Client: Here is the target, a response regulator from Alphaproteobacteria: MKVLVLEDDELLASLLAEELSEAGYEVLGPAETVAGAFGIIAQGQMPDLALVDIRLRYGSRGTEFVKEARERFDFPCIFVSAEASEAFLHRHLALGYIGKPYPPAHIVECVAMAEEMIEGRQPERIPEGFHLFA

And here is the starting design, a 66-residue minibinder: RQRARESRAERALRKYRRVRRVLARRIAEEAESADDDDDDDDEDDENIALLIQYAIFYLAAYLALQ

Co-folded model of the target and the binder:
């Protein structure tokens, strides 16, 4: 499964990519900007899932990426957010969100649950730290 | 040939040390830029607090594997 990561903090992006790679996922990017994320897709690397930080540097918002991606592509997104209220305002655009700060293992569990949902299965339990939108 | 792979404990400790090093650097950089009292201060404080928590997470993961 190909997972696109949109996160502007170089360290956090690298750590997230390492956690996902160690679990056997292919990481696209990570991208630091909305334009960079779309650039990866334009180069022919289509994700199966995107993990999108809502707050990016220079006033950019990851919700801008998700809004456009929903119109153009079919892959689902999960928000990563320090602020639950902002993720909730855009709940119709994503599967759910992961609150910052998050234990590294929670990311892998959340991606594994998203993979089950993409394959048409309904999870019975939500991993701790993941907030599924209805 | 290098060792085939790091253990889970070695990876956790390496990540902890990396986070700790970056955290120390960002704290030092903030101290040198402390005369900026505008909106950027909130982002810097959030980033430092976030890194402290990630350091704790990786250190805890390492200790759990001992």
């Amino acid at each position: 499964m190909k997972v696109l990561v949109l996160e502007d903090d170089e360290l956090l992006a690298s750590l997230l990519a390492e956690e996902l790679s160690e679990a056997g996922y292919e990481v696209l990017g990570p991208a630091e900007t909305v334009a960079g994320a779309f650039g990866i897709i334009a180069q022919g690397q289509m994700p199966d899932l995107a993990l999108v930080d809502i707050r990016l540097r220079y006033g950019s918002r990851g919700t801008e990426f998700v809004k456009e991606a929903r119109e153009r592509f079919d892959f689902p997104c999960i928000f990563v957010s320090a602020e639950a209220s902002e993720a909730f305002l855009h709940r119709h655009l994503a599967l759910g969100y992961i609150g910052k700060p998050y234990p590294p293992a929670h990311i892998v569990e959340c991606v594994a649950m998203a993979e089950e949902m993409i394959e048409g299965r309904q999870p019975e339990r939500i991993p701790e730290g993941f907030h599924l939108f209805a | 040939r290098q060792r085939a792979r790091e253990s889970r404990a070695e990876r956790a400790l390496r990540k902890y040390r990396r986070v700790r090093r970056v955290l120390a650097r960002r704290i030092a950089e903030e101290a040198e830029s402390a005369d900026d009292d505008d909106d950027d201060d909130d982002e810097d404080d959030e980033n430092i607090a976030l890194l402290i928590q990630y350091a704790i997470f990786y250190l805890a993961a390492y200790l759990a594997l001992q």

How does it sit?

Consultant: All structures and binding effects here come from computation, not experiment. The binder uses two helices. The first sets arginines and a lysine against the target's acidic Asp9, Glu18, Glu19 and Glu22. The second lays Leu50, Gln53, Tyr54, Phe57 and Tyr58 across the target's Leu12, Leu15 and the stretch from Lys100 to Pro104.

Client: What do Arg18Lys in the binder's first helix and Gln53Met in its second do?

Consultant: The mutant is predicted to bind more weakly. Lys18 keeps arginine's contacts with the target's Leu11, Ser14 and Glu18, and Met53 still meets target Pro101. However, binder Phe57 loses target Pro101 and Tyr102, and binder Leu50 loses target Lys100, which may explain the decline. The starting design remains the incumbent.

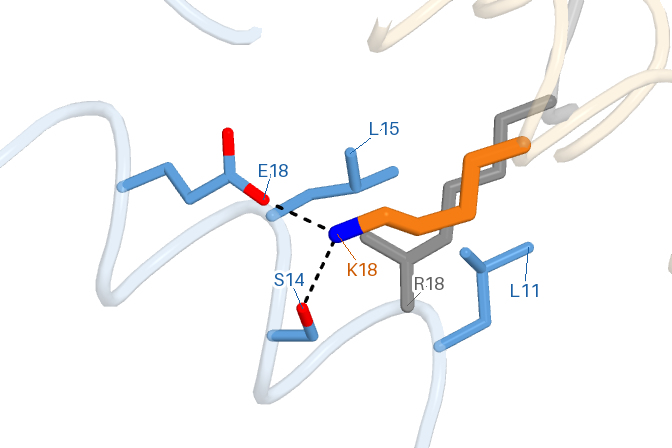
Arg18Lys near target Leu11, Ser14 and Glu18, with the old side chain gray, the new one orange and target residues blue. These views use one predicted model apiece and draw its polar contacts as dashes; only those that persist from model to model count as bonds in the text.

Client: What about Asn47Arg and Leu50Gln, in the second helix?

Consultant: They are predicted to stabilize the complex. Asn47 has no steady partner, whereas Arg47 forms salt bridges with the target's Asp8 and Asp9, despite lying near target Arg57. Leu50 rests against target Lys100 and Pro101; Gln50 keeps Pro101, reaches Leu12 and hydrogen-bonds to the Tyr102 backbone. Either new polar interaction could be responsible. Both mutations carry forward.

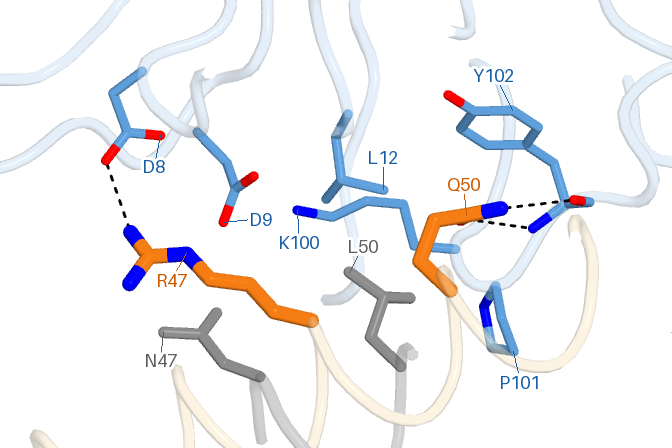
Leu50Gln and Asn47Arg with target Asp8, Asp9, Leu12, Pro101 and Tyr102.

Client: And Gln53Thr with Ala61Leu, further along that helix?

Consultant: Tighter binding is predicted, and both join the incumbent. Thr53 keeps glutamine's contacts with target Pro101 and Tyr102 and adds Pro103, so a compact, branched side chain may suit this loop. Position 61 has no steady target contact either way, though an indirect contribution is possible.

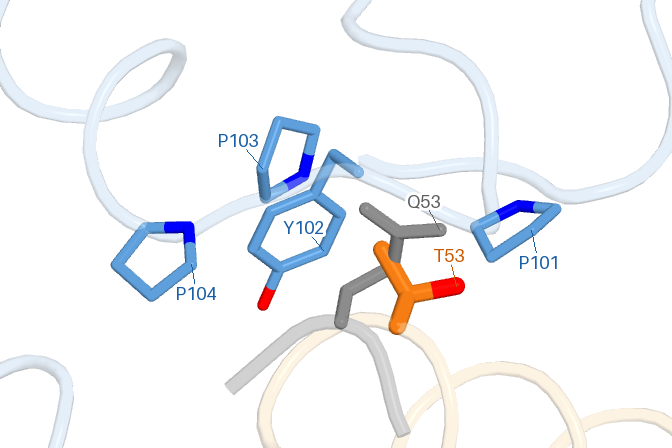
Gln53Thr beside target Pro101, Tyr102 and Pro103.

Client: How do Leu51Ala and Tyr54Ala fare, mid-way along the second helix?

Consultant: This mutant is predicted to bind more tightly and becomes the incumbent. Leu51 only grazes the target, as does Ala51. Tyr54 by now touches the target's Leu12, Leu15, Tyr102 and Pro104 and hydrogen-bonds to Tyr102, while Ala54 keeps only Pro104. Those losses do not explain a gain. Perhaps less bulk lets the helices settle better, as binder Val19 now meets target Leu15.

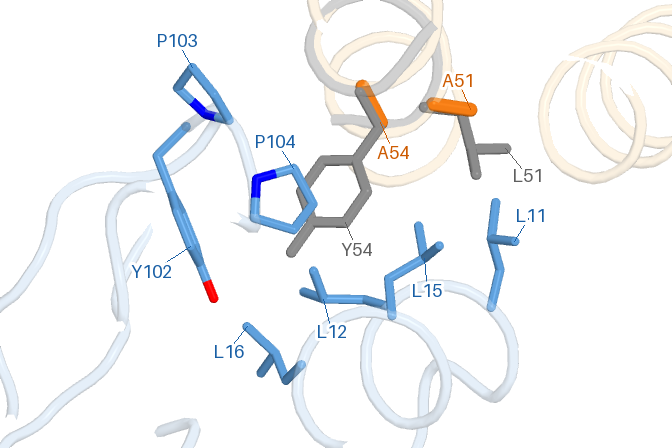
Tyr54Ala and Leu51Ala with target Leu11, Leu12, Leu15, Tyr102 and Pro104.

Client: What of Arg26Lys in the first helix and Phe57Leu in the second?

Consultant: They are predicted to destabilize the complex greatly, leaving no reliable placement for the binder. In the incumbent, Arg26 pairs with target Asp9 and leans on Leu11, while Phe57 covers target Pro103 and Ala105. Lysine's shorter reach or the missing aromatic ring could be the cause. Neither is kept.

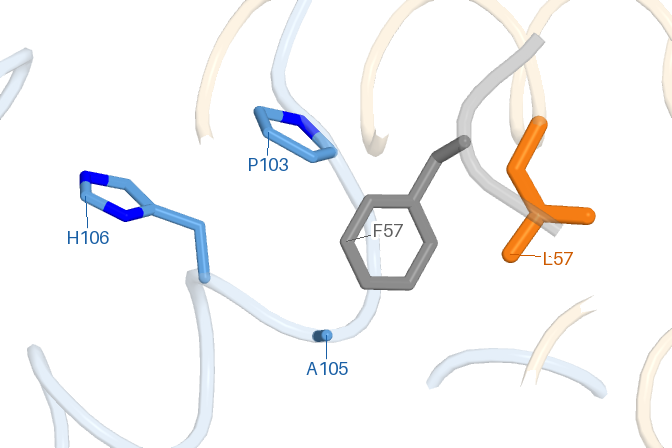
Phe57Leu near target Pro103, Ala105 and His106.

Client: Next, Ala49Trp and Tyr58His, both in the second helix?

Consultant: Far weaker binding is predicted, with the binder's position uncertain. Ala49 just brushes target Pro101, where tryptophan may not fit. Tyr58 lies against target Leu15 and hydrogen-bonds to Glu19, which the shorter histidine may struggle to reach. The incumbent stands.

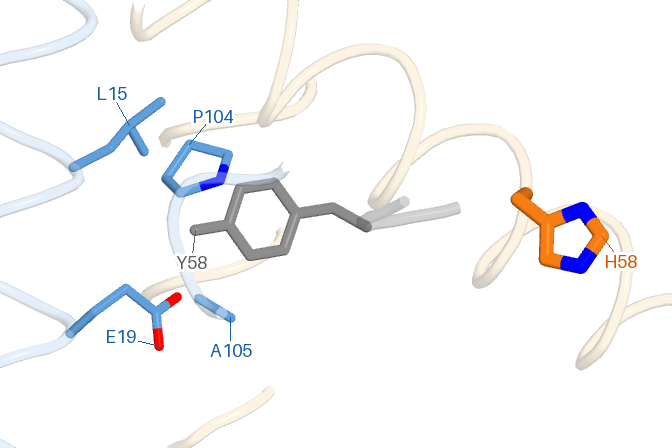
Tyr58His, overlaid on the earlier design's pose, with target Leu15, Glu19 and Pro104.

Client: How about Val19Thr in the first helix with Gln50Asn in the second?

Consultant: The pair is predicted to destabilize the complex strongly and is dropped. Val19 touches the target's Leu11 and Leu15, but the more polar Thr19 keeps only Leu11. Asn50, one carbon shorter than glutamine, hydrogen-bonds to target Asp9 and gives up Pro101 and the Tyr102 backbone. Both losses plausibly matter.

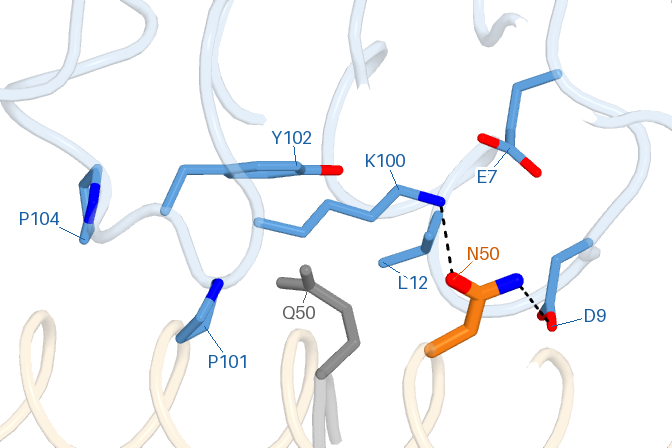
Gln50Asn among target Asp9, Leu12, Pro101 and Tyr102.

Client: And Val19His with Tyr58Ser?

Consultant: This mutant is predicted to bind much more weakly, and no dependable arrangement emerges. Histidine brings a polar ring to valine's spot against the target leucines, and serine lacks tyrosine's ring and reach. Both original residues touch target Leu15, so that patch may lose cover from both sides. The incumbent stays.

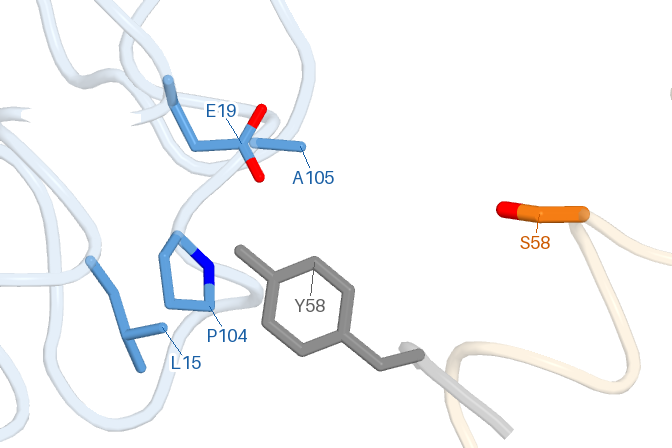
Tyr58Ser, overlaid on the earlier design's pose, near target Leu15 and Glu19.

Client: What happens with Val22Leu in the first helix and Glu46Asp in the second?

Consultant: A large destabilization is predicted, so neither carries forward. Leu22 touches target Leu11 just as valine does. Glu46 rests on target Ala82, which the shorter aspartate hardly reaches. Binder Gln50 and Tyr58 even gain contacts, so the contacts do not account for so large a drop.

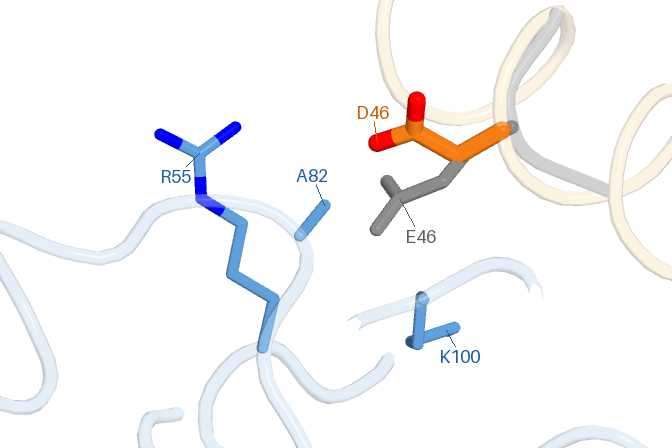
Glu46Asp with target Arg55, Ala82 and Lys100.

Client: What about Arg26Pro and Ala54Leu, one in each helix?

Consultant: They are predicted to weaken binding severely, and the binder cannot be placed with confidence. Proline removes the salt bridge to target Asp9 and tends to disrupt helices. Leucine adds bulk against target Pro104, although earlier designs accommodate tyrosine there, so size alone is a doubtful explanation. Both are discarded.

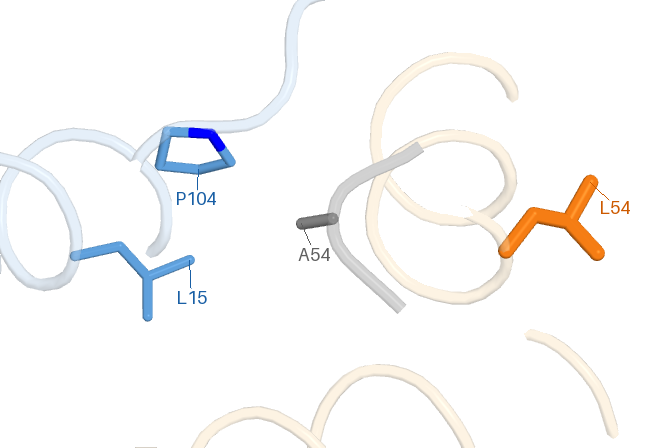
Ala54Leu, overlaid on the earlier design's pose, beside target Leu15 and Pro104.

Client: And Arg14Ala with Lys15His, early in the first helix?

Consultant: The mutant is predicted to bind more weakly and is set aside. Ala14 loses arginine's salt bridge to target Glu18. His15 still touches target Leu15 and Glu18, but trades lysine's salt bridges with Glu19 and Glu22 for a hydrogen bond to Glu18. Less positive charge facing this acidic helix is the likely cost.

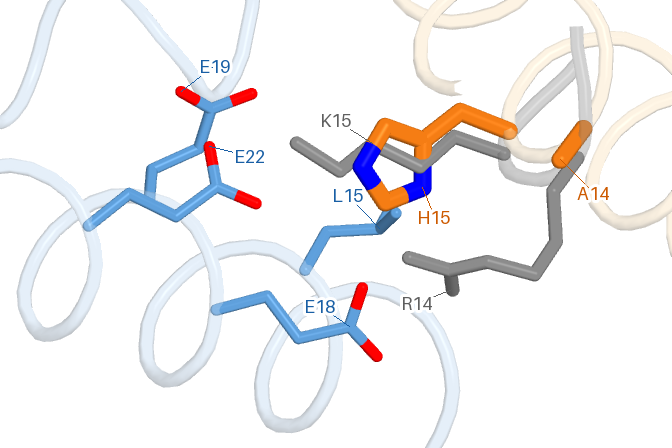
Lys15His and Arg14Ala facing target Leu15, Glu18, Glu19 and Glu22.

Client: What if Lys15His comes with Tyr58His?

Consultant: That combination is predicted to destabilize the complex greatly. His15 again gives up the salt bridges, while His58 only skims target Leu15 and Glu19, without tyrosine's hydrogen bond. Target Glu19 thus loses both partners, which may be why this fares worse than the previous mutant. The incumbent holds.

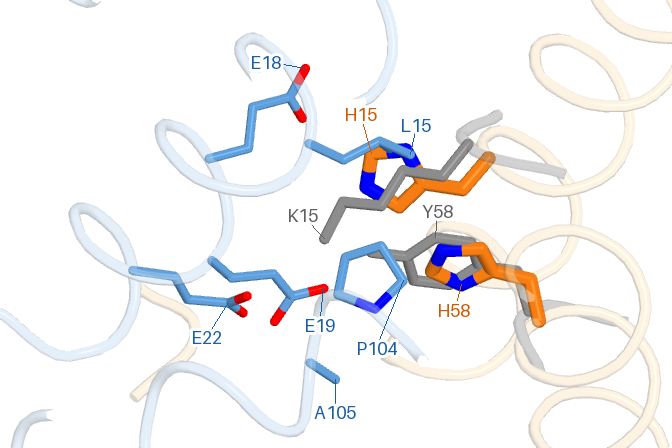
Lys15His and Tyr58His with target Leu15, Glu18, Glu19 and Glu22.

Client: How do Glu46Ile and Tyr58Phe do, in the second helix?

Consultant: Much weaker binding is predicted, without a trustworthy pose. Phenylalanine keeps the ring but lacks the hydroxyl that bonds to target Glu19. Isoleucine also replaces the glutamate beside target Ala82, so the hydroxyl's importance is not isolated. Neither is adopted.

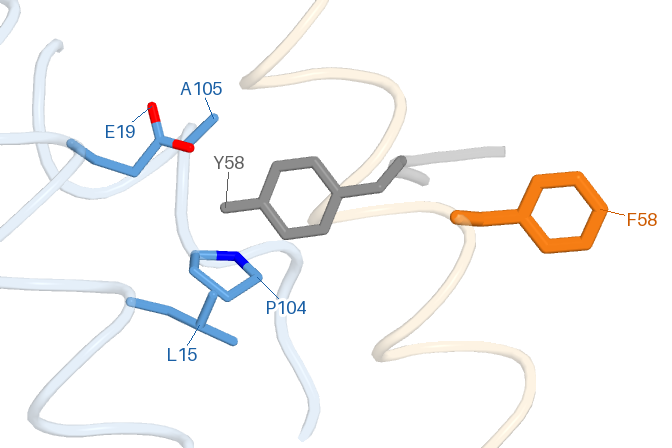
Tyr58Phe, overlaid on the earlier design's pose, near target Leu15 and Glu19.

Client: And Glu46Lys with Tyr58Trp?

Consultant: These are predicted to destabilize the complex heavily, and the docking is again unresolved. Lysine reverses the charge near the target's Arg55 and Lys100, possibly causing repulsion. Tryptophan is bulkier than tyrosine and may not reproduce its bond to target Glu19. The incumbent is unchanged.

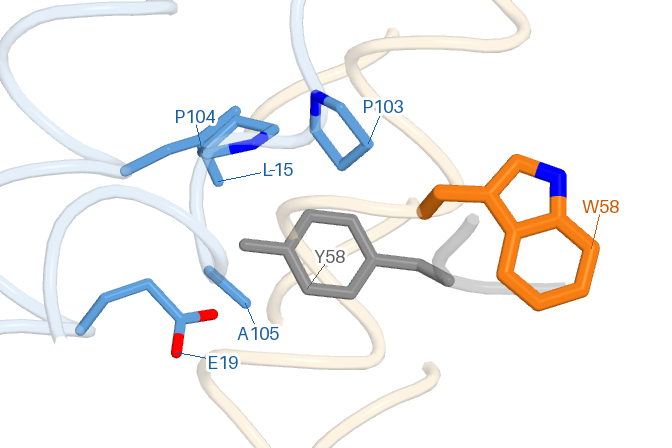
Tyr58Trp, overlaid on the earlier design's pose, with target Leu15, Glu19 and Pro104.

Client: What do Lys15Arg and Gln50Leu give?

Consultant: The mutant is predicted to bind far more weakly, with no convincing fit, and is dropped. Arginine keeps lysine's charge but may sit differently between target Glu19 and Glu22. Leucine's side chain cannot hydrogen-bond to the target's Tyr102 backbone. Yet the starting design docks with Leu50, so the surrounding residues probably matter too.

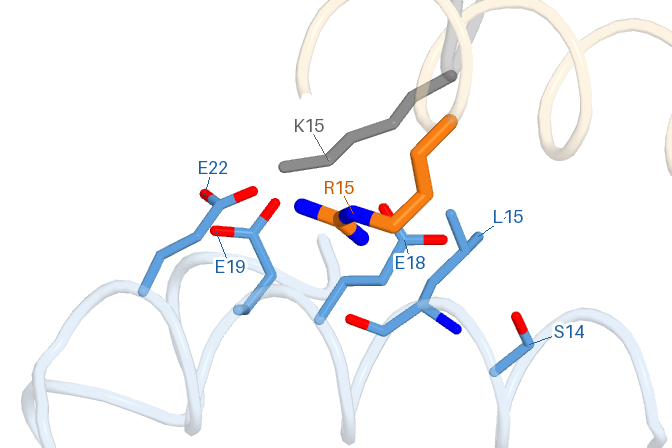
Lys15Arg, overlaid on the earlier design's pose, facing target Leu15, Glu18, Glu19 and Glu22.

Client: What about Arg18Ala with Gln50Ser?

Consultant: A steep loss of stability is predicted, and the binder's placement is unclear. Alanine cannot replace arginine's hydrogen bond to target Ser14 or its salt bridge to Glu18. Serine is probably too short to reach the target's Tyr102 backbone. With each helix likely losing an anchor, neither mutation is kept.

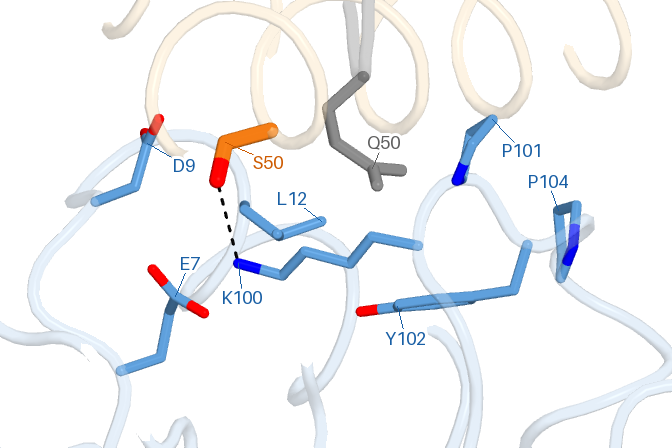
Gln50Ser near target Leu12, Pro101 and Tyr102.

Client: And Arg11Thr with Arg14Asn, in the first helix?

Consultant: Predicted binding is about the same, so the incumbent stays. The mutations remove salt bridges to target Glu22 and Glu18, respectively. Binder Lys15 and Arg18 still pair with those glutamates, which may make the outer arginines dispensable. That also hints that Lys15His, more than Arg14Ala, is the costly part of that earlier pair.

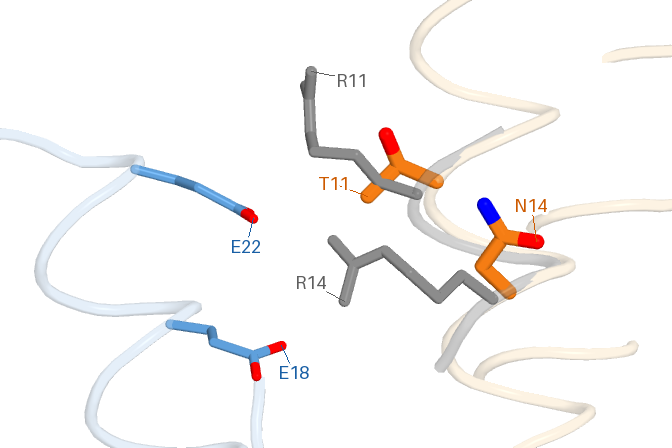
Arg11Thr and Arg14Asn opposite target Glu18 and Glu22.

Client: Which design is best overall?

Consultant: The incumbent, carrying Asn47Arg, Leu50Gln, Leu51Ala, Gln53Thr, Tyr54Ala and Ala61Leu. It has a confidently modelled interface and is predicted to bind far more tightly than the starting design.

Its sequence is: RQRARESRAERALRKYRRVRRVLARRIAEEAESADDDDDDDDEDDERIAQAITAAIFYLALYLALQ

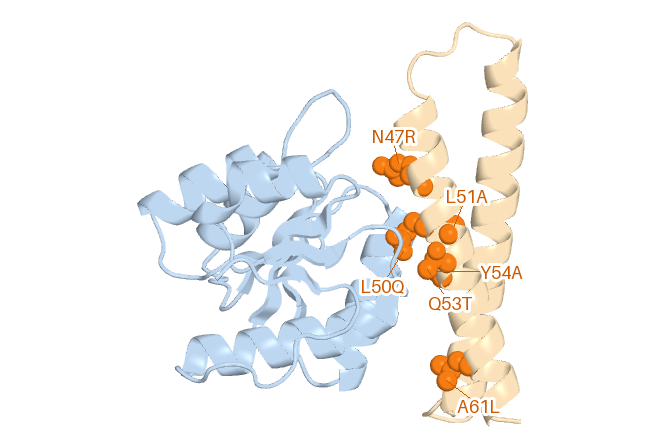
The whole final complex, with the target pale blue, the binder pale orange and side chains that differ from the start as orange spheres.

Client: So what does this target want from a binder?

Consultant: The mutations come in pairs, so individual preferences are inferences. On the binder's first helix, the predictions favor positive charge from Lys15, Arg18 and Arg26 against the target's glutamates and Asp9, with Val19 and Val22 on its leucine patch. Binder Arg11 and Arg14 appear more negotiable.

On the second helix, they favor Gln50 reaching the target's Tyr102 backbone, compact Thr53 and aromatic Phe57 along its prolines, and Tyr58 covering its Leu15 while bonding to Glu19. They also favor alanines at binder positions 51 and 54, Glu46 beside target Ala82, and Arg47 by target Asp9, although the Arg47 salt bridges do not persist in the final model.

Avoid shortening Gln50, making position 19 polar, removing the charge at 15 or putting proline in a helix. Be wary even of conservative swaps at Glu46 and Tyr58, since every mutant altering either is predicted to bind far more weakly.